# Substitutions in a minibinder against acyl-CoA thioester hydrolase

Target, acyl-CoA thioester hydrolase: MTMPVRTTLRVRYAETDQMGVVYYANYFVWCEIGRVEFFRQLGHDYKLMETEDDCHLPVVEANCRYRSPARYDEEIQIETRVTLLRGAVIKFSYRLLRAEPGRERLLAEAETVHVCVDKGMLKREMPEKYAAAIRQTIEERV

Starting minibinder: GDDDDDDYVLSITVRFYFDDNGKLLADVEVEIDEEGDGDEDDIKVMESGLTLENLVEVVPVYQREWLKLIENN

Predicted starting complex, target first:
Amino acid sequence: MTMPVRTTLRVRYAETDQMGVVYYANYFVWCEIGRVEFFRQLGHDYKLMETEDDCHLPVVEANCRYRSPARYDEEIQIETRVTLLRGAVIKFSYRLLRAEPGRERLLAEAETVHVCVDKGMLKREMPEKYAAAIRQTIEERV
Amino acid sequence: GDDDDDDYVLSITVRFYFDDNGKLLADVEVEIDEEGDGDEDDIKVMESGLTLENLVEVVPVYQREWLKLIENN
């Protein structure tokens, strides 16, 4: 299994509801954070991908399986990997873990499906420099 | 279950698309499944053609139901 890209955040009060539990939609914001960092660790700036290469990755499908709630001030690890790259379509997989003494607890698993488009929302293939790097992360999987 | 919260899994799937008028809509599928062997799907709800406003109002109901289940079990 190839190593996923890992990102750490701490749950902010604004991410929680009145019960102190993270609102379901903020897990998808965490996925976005992981996705941006995934590209950064491959040597690519997500902002430059959009501004210089006119390659945008809107979400067309998202799934999250919630196992345990997250709460204010908990430390969250986001593990991000690409599981599919085919033409203009890219799929990410995420594991969201809470750091605890001596272990990590799996709080949620998510997937997002994206279609690469230009700024006019016309479908395009991902530029080869990004696609080649991503394919290498997939090929290293066991 | 035991001393963690993984006896019940909430699954939310959202698919985004544009209708014939260019309006952004979503279809959503929500499941609450008891973690275990077999194929016990305790709750499954599908809603189509939701506006983003409708989506924001519908899904939190099921997160609350899931939270009740893991708290009571």

Nothing here has been assayed: the structures and all effects on binding are model predictions.

## F16L

Bearing the F16L substitution, the binder is predicted to bind about as strongly as the starting design, which remains the template. Position 16 lies in the binder's first strand and forms a backbone hydrogen bond with target Val60. Leucine keeps that bond, which involves no side-chain atoms, so the aromatic ring appears dispensable.

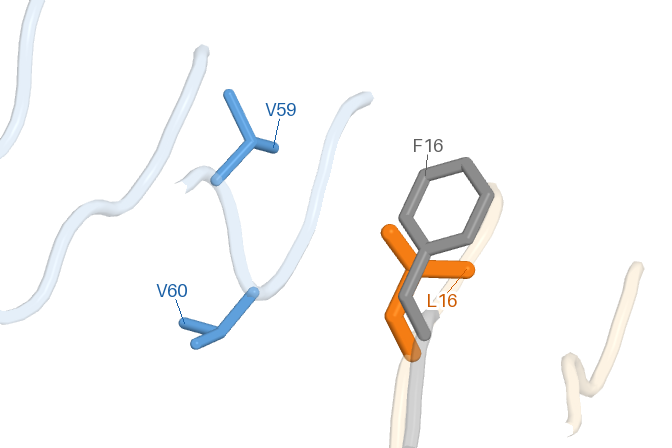
F16L beside target Val59 and Val60, with the old side chain in gray, the new one in orange and target residues in blue. In every panel, a dashed line is a polar contact in that particular model; a bond that most other predictions lack is treated as absent in the text.

## D5N and F16L

Following D5N and F16L, the complex shows essentially unchanged predicted binding, and the template stays. Asp5, in the binder's first helix, only grazes target Arg105; the uncharged Asn5 brushes Arg67, Ser68 and Arg105 just as lightly. Leu16 again holds the backbone bond to target Val60. Binder Thr13 stops packing against target Asn63, with no evident net cost.

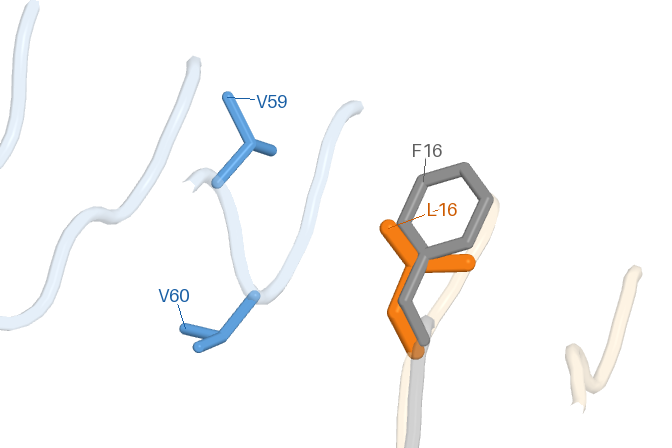
The F16L substitution in this variant, with target Val59 and Val60.

## I12V and V14I

Together, I12V and V14I raise predicted affinity, and this variant becomes the template. Both sit in the binder strand that pairs with the target's strand. Val12 keeps the backbone-mediated bonds to target Asn63 and Cys64 and the packing on Tyr66, but gives up the contact Ile12 made with Tyr24. Ile14, like the valine before it, pairs with the backbone of target Ala62.

The contacts do not explain the gain, and neither substitution is tested alone. Both residues remain β-branched and suited to a strand, so shifting a methylene group from one position to the other may simply improve the fit.

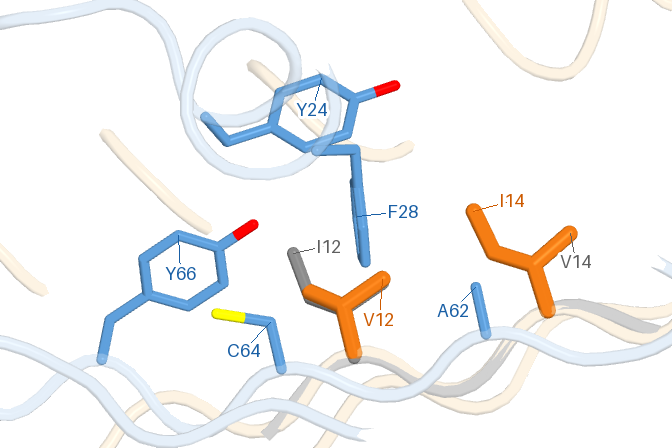
I12V and V14I with target Tyr24, Phe28, Ala62, Cys64 and Tyr66.

## D5E and S11E

D5E with S11E has no appreciable effect on predicted binding, and neither is kept. Glu5 preserves the salt bridge that Asp5 makes to target Arg105 in this template. In the binder strand, Ser11 hardly reaches target Cys64 and Arg65, whereas Glu11 lies against Arg65, forms a salt bridge with it and hydrogen-bonds to Asn63. Meanwhile, binder Val12 loses its bond to Asn63. That loss, or the cost of stripping water from charged groups, may offset the new contacts.

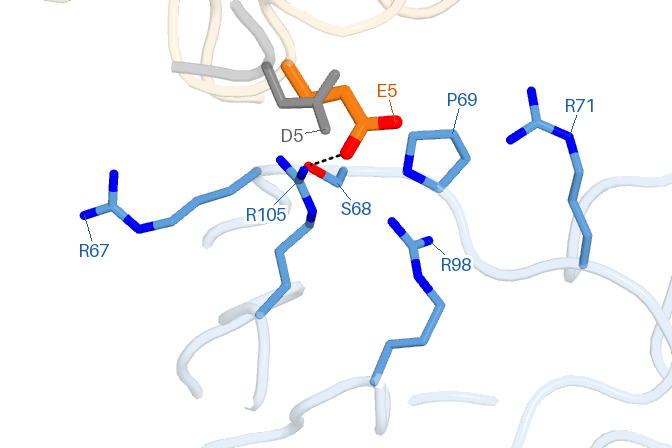
D5E with target Arg67, Ser68, Pro69, Arg71, Arg98 and Arg105.

## L10Y

With L10Y in place, the binder is expected to bind as before, so the template keeps Leu10. Either residue at this strand position packs on target Tyr66 and pairs with its backbone, but the pose shifts with tyrosine. Binder Ser11, Val12 and Ile14 gain packing on target Arg65, Tyr24 and Phe28, respectively. In exchange, binder Glu35 loses its salt bridge to target Arg67, and binder Val56 and Val59 lose their contacts with target Tyr23 and Tyr24. The trade appears even.

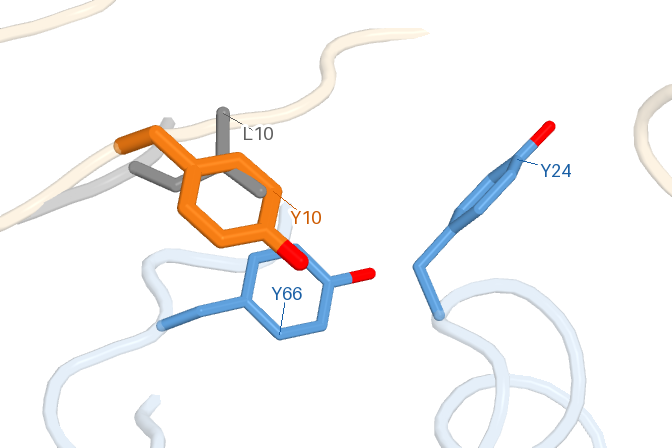
L10Y with target Tyr24 and Tyr66.

## V59I

If V59I were made, binding would be expected to stay about the same, and the template is retained. Binder Val59, in the second helix, rests against target Tyr24, and isoleucine does likewise. Both offer a nonpolar surface to the ring, and the extra carbon finds no new partner.

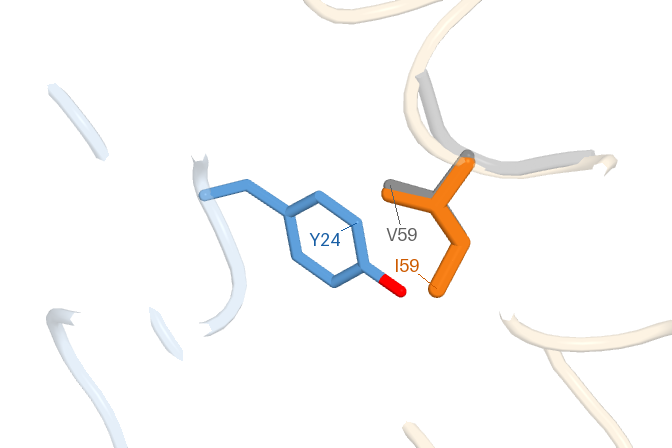
V59I with target Tyr24.

## Q63F

Bearing Q63F, the binder has much the same predicted affinity, and Gln63 stays. From the binder's second helix, the glutamine hydrogen-bonds to the backbone of target Val22 and Tyr24 and packs on Tyr24. Phenylalanine cannot make those bonds, but settles among target Tyr23, Tyr24 and Tyr66. Binder Val56 and Pro60 also lose their contacts with Tyr23. Aromatic packing seems to compensate for what is lost without exceeding it.

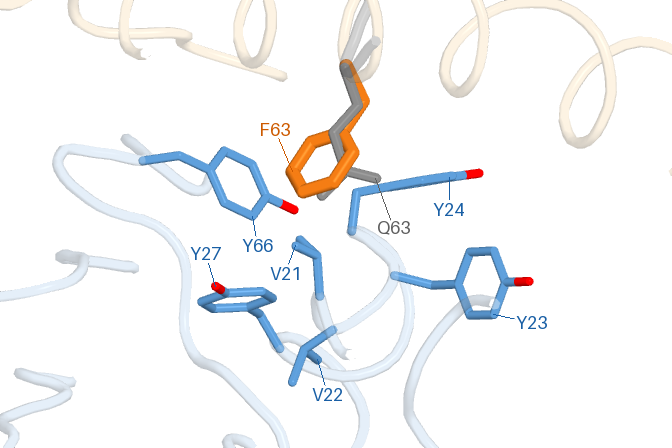
Q63F with target Val21, Val22, Tyr23, Tyr24, Tyr27 and Tyr66.

## R15H

Following R15H, modelled binding is essentially unchanged, as is the template. Arg15 in the binder strand lies along target Glu61 and forms a salt bridge with it. The shorter, mostly neutral histidine gives up both interactions and hydrogen-bonds to the backbone of target Val60. The salt bridge therefore looks replaceable.

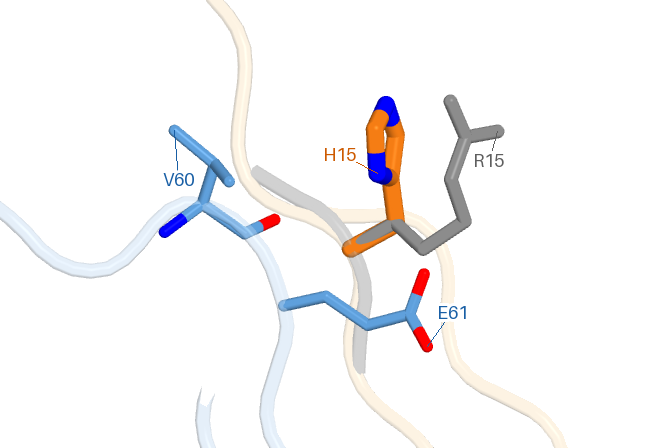
R15H with target Val60 and Glu61.

## D3Q

D3Q leaves predicted affinity where it was and is not carried forward. Asp3, in the binder's acidic first helix, makes only glancing contact with target Arg105, and Gln3 has no persistent partner. Binder Arg15 also stops packing on target Glu61. Removing such a peripheral charge appears to cost little.

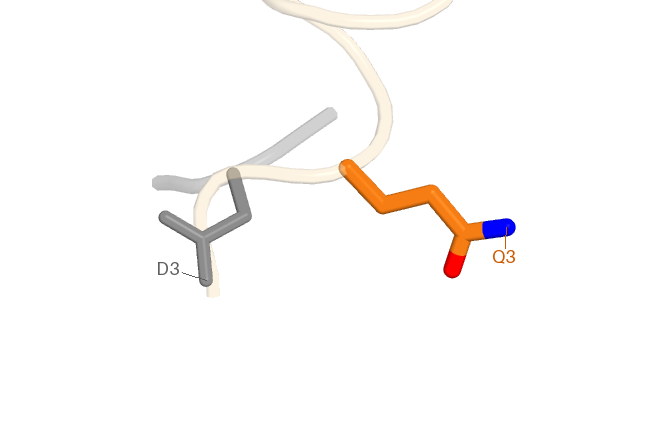
D3Q, with no target residue close enough to be drawn.

## I14Q and F16R

The pairing of I14Q and F16R is predicted to be unfavorable, and the template stands. Gln14 and Arg16 keep the backbone bonds to target Ala62 and Val60. However, the packing that Phe16 makes on target Val59 in this template disappears, as does the backbone bond from binder Val56 to target Tyr23. Polar and charged side chains probably suit this nonpolar stretch poorly, although the loss cannot be assigned to either substitution alone.

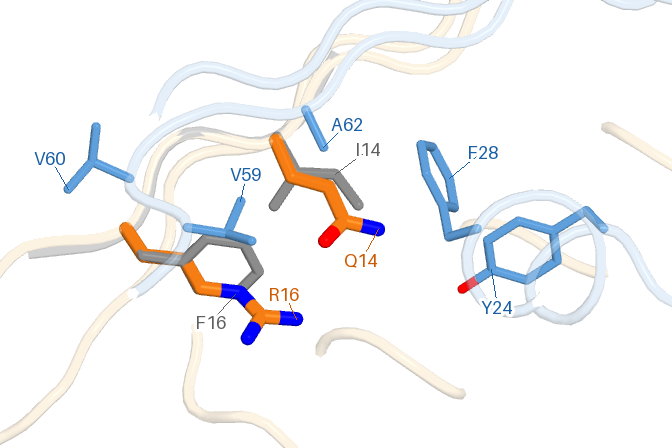
I14Q and F16R with target Tyr24, Phe28, Val59, Val60 and Ala62.

## D2S

Carrying D2S, the binder is expected to bind as readily as before, and the template is unchanged. Asp2, at the start of the binder's first helix, hydrogen-bonds through its backbone to target Arg105, while Ser2 makes no lasting contact. A bond so near the chain end, where helices often fray, probably contributes little.

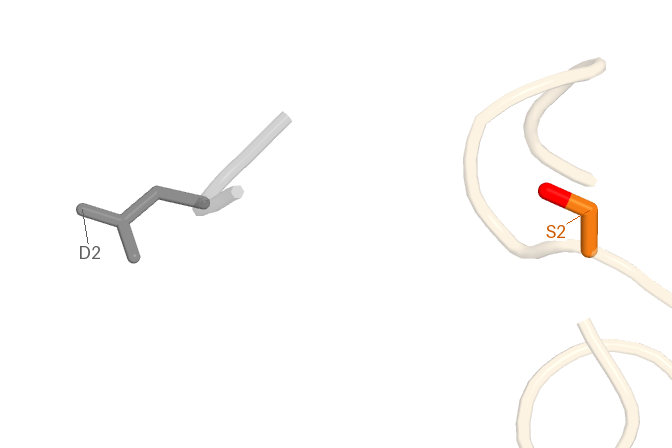
D2S, with the old binder laid onto the new pose and no target residue close enough to be drawn.

## D2E

With D2E, predicted binding is likewise unaffected, and Asp2 stays. Glutamate retains the negative charge but loses the backbone bond, only skimming target Arg103 and Arg105. Taken with the serine variant, this suggests that neither the charge nor the bond at binder position 2 matters much.

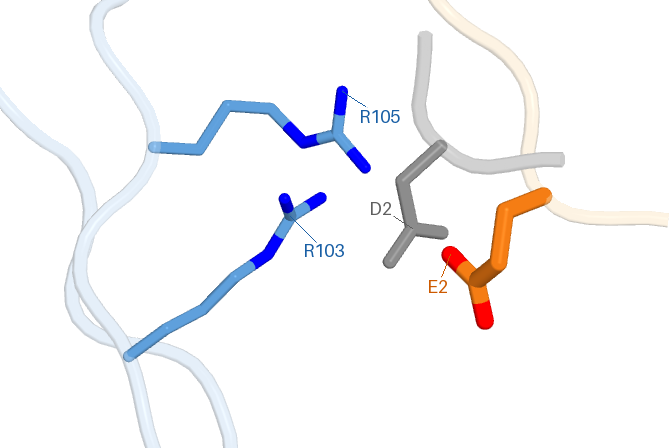
D2E with target Arg103 and Arg105.

## F16L on the I12V, V14I template

Bearing F16L in this background, the binder is predicted to bind with unchanged strength, so Phe16 remains. Leucine keeps the backbone bond to target Val60 but loses the packing on target Val59. The I14Q, F16R variant lost that packing too, so its absence alone is unlikely to explain that variant's decline.

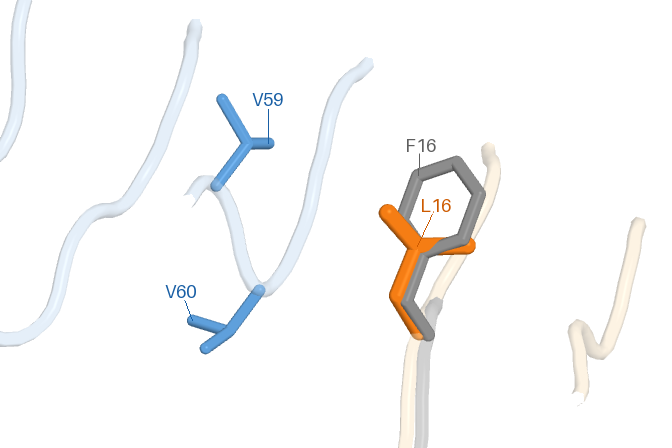
F16L with target Val59 and Val60.

## V56D

Following V56D, the complex shows improved predicted binding, and this variant becomes the template. Val56, in the binder's second helix, engages target Tyr23 through a backbone hydrogen bond. Asp56 hydrogen-bonds to both Tyr23 and Tyr24 and also packs against Tyr23. A carboxylate is a strong hydrogen-bond acceptor, which valine's side chain cannot be, and it plausibly anchors the helix where the target's loop meets its own helix. As a lone substitution, V56D can be credited with the gain.

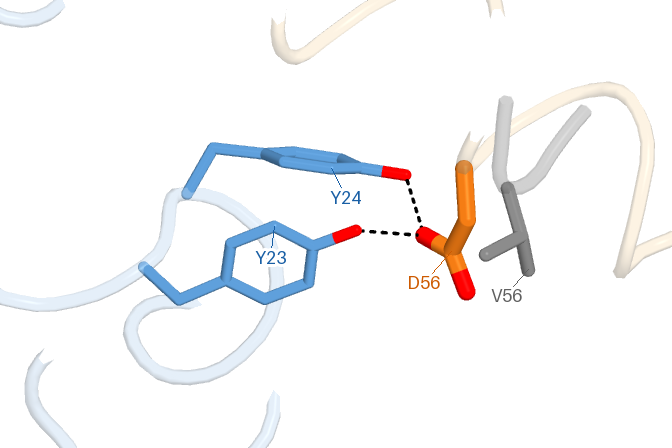
V56D with target Tyr23 and Tyr24.

## D56N and V59A

D56N and V59A together lower predicted affinity sharply, and the template is retained. Asn56 is close to aspartate in shape, yet it loses the hydrogen bonds and packing and scarcely reaches target Tyr23 and Tyr24. Binder Ala59 still packs on Tyr24, though with less surface to offer. New contacts from binder Ser11 to target Asn63 and from binder Val12 to Tyr24 do not compensate. Losing the carboxylate is a likely cause, given the V56D result, but the smaller residue at 59 may share responsibility.

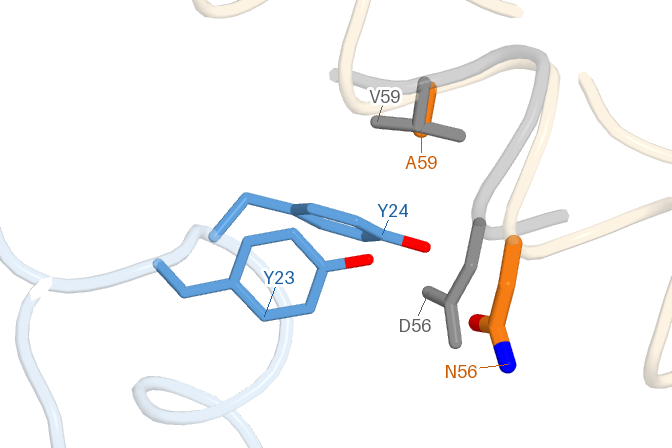
D56N and V59A with target Tyr23 and Tyr24.

## W66Q

W66Q is strongly unfavorable for predicted binding, and Trp66 stays. This tryptophan, in the binder's second helix, spreads across target Tyr66, Arg67, Ser68 and Pro69, whereas glutamine makes no stable contact. Binder Ile70 also leaves target Pro69, and binder Asp56 loses its bond to target Tyr24. In the binder strand, Tyr8 replaces Val9 against target Arg65, and Val9 pairs with the backbone of target Tyr66. The broad indole ring appears both to cover this patch and to help seat the helix.

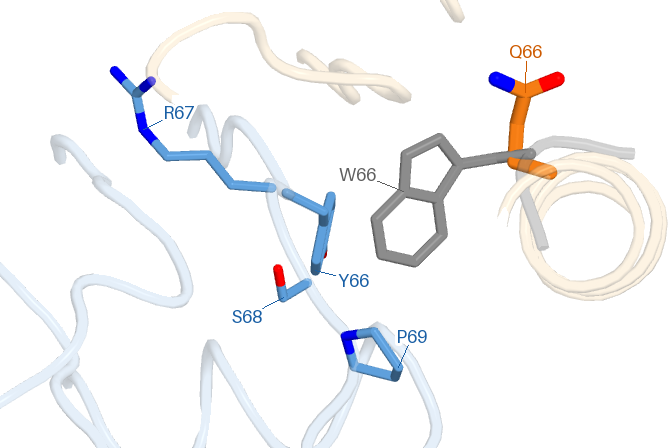
W66Q with target Tyr66, Arg67, Ser68 and Pro69.

## V12L and I14Y

With V12L and I14Y, the binder is expected to bind less readily, and neither is adopted. Leu12 adds packing on target Tyr24 and Tyr14 reaches target Phe28, while the backbone pairing with Cys64 and Ala62 survives. However, position 12 loses its bond to target Asn63, and binder Asp56 stops packing on target Tyr23. The larger side chains, neither of them β-branched, may crowd the interface, though their effects are not separated. Touching more target residues does not ensure a better fit.

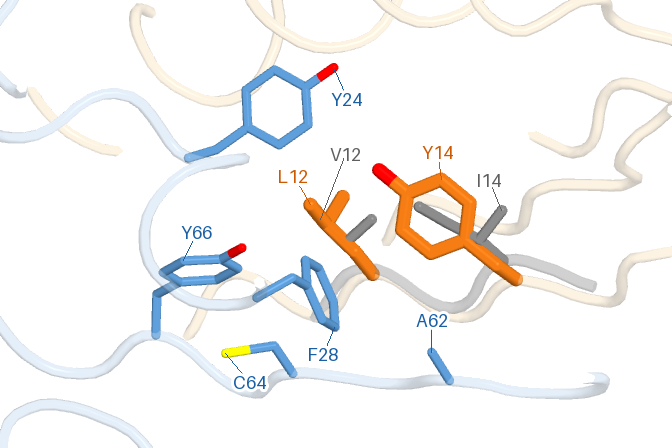
V12L and I14Y with target Tyr24, Phe28, Ala62, Cys64 and Tyr66.

## D7R and I70L

If D7R and I70L were made, binding would be expected to change little, so the template stands. Position 7 lies in a binder loop and has no consistent target contact with either charge. Ile70, in the binder's second helix, packs on target Pro69, which Leu70 only brushes. Close packing from this position seems optional.

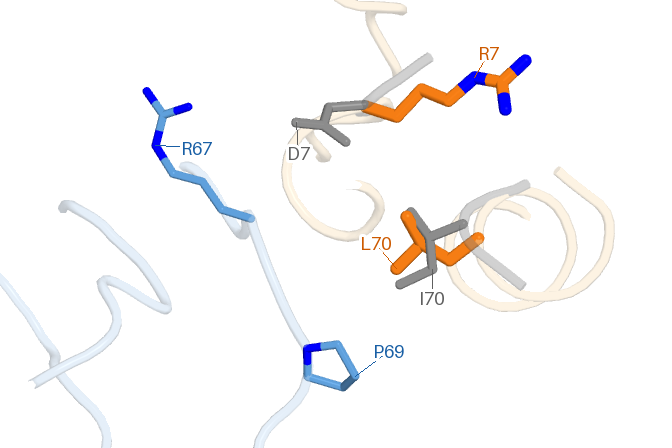
I70L and D7R with target Arg67 and Pro69.

## V59I and Q63F

Bearing V59I and Q63F, the binder is predicted to bind about as strongly as the template, which is kept. Binder Ile59 maintains the packing on target Tyr24, and Phe63 exchanges glutamine's hydrogen bonds for packing on target Tyr24 and Tyr66. Binder Ser11 gains a bond to target Asn63, while binder Asp56 loses its packing on target Tyr23. Each substitution was neutral alone on the earlier template, and combining them reveals no synergy.

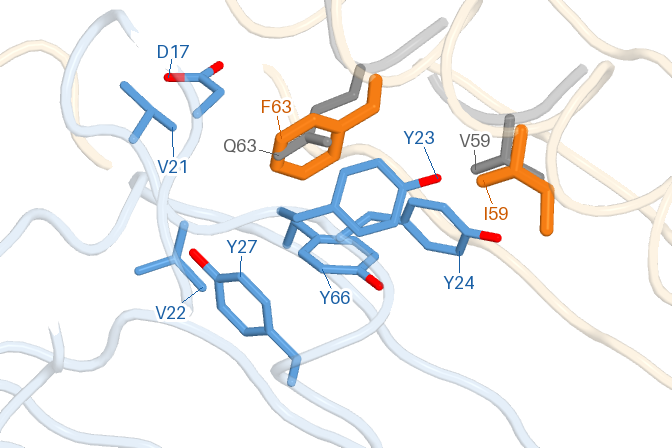
Q63F and V59I with target Asp17, Val21, Val22, Tyr23, Tyr24, Tyr27 and Tyr66.

## The final design

The best design carries I12V, V14I and V56D. Its predicted binding is far better than that of the starting design, and its interface is modelled with confidence.

Final sequence: GDDDDDDYVLSVTIRFYFDDNGKLLADVEVEIDEEGDGDEDDIKVMESGLTLENLDEVVPVYQREWLKLIENN

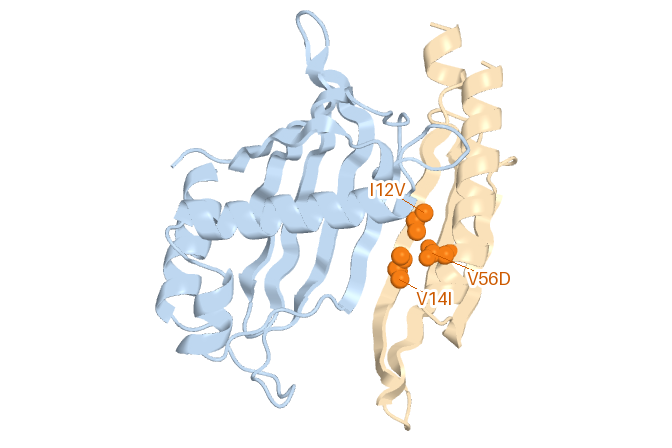
The whole final complex, with the target in pale blue, the binder in pale orange and side chains that differ from the start as orange spheres.

## What this target wants from a binder

The predictions favor a strand and a helix working together. Binder positions 10, 12, 14 and 16 pair with the backbone of target Tyr66, Cys64, Ala62 and Val60. The preferred combination at 12 and 14 is valine and isoleucine, both nonpolar and β-branched. Position 10 accepts leucine or tyrosine, and 16 accepts phenylalanine or leucine.

On the binder helix, the predictions favor aspartate at 56, bonding to target Tyr23 and Tyr24, and tryptophan at 66, covering target Tyr66 through Pro69. Between them, valine or isoleucine at 59, Pro60, and glutamine or phenylalanine at 63 meet target Tyr24. Binder Arg64 and Leu67 extend the final interface to target Met19, though neither is varied.

The changes to avoid, on these predictions, are above all W66Q and D56N with V59A, followed by the polar pair I14Q and F16R and the bulkier pair V12L and I14Y. Substitutions in the binder's acidic N-terminal segment, and adding or removing salt bridges at positions 11 and 15, make little difference to modelled binding.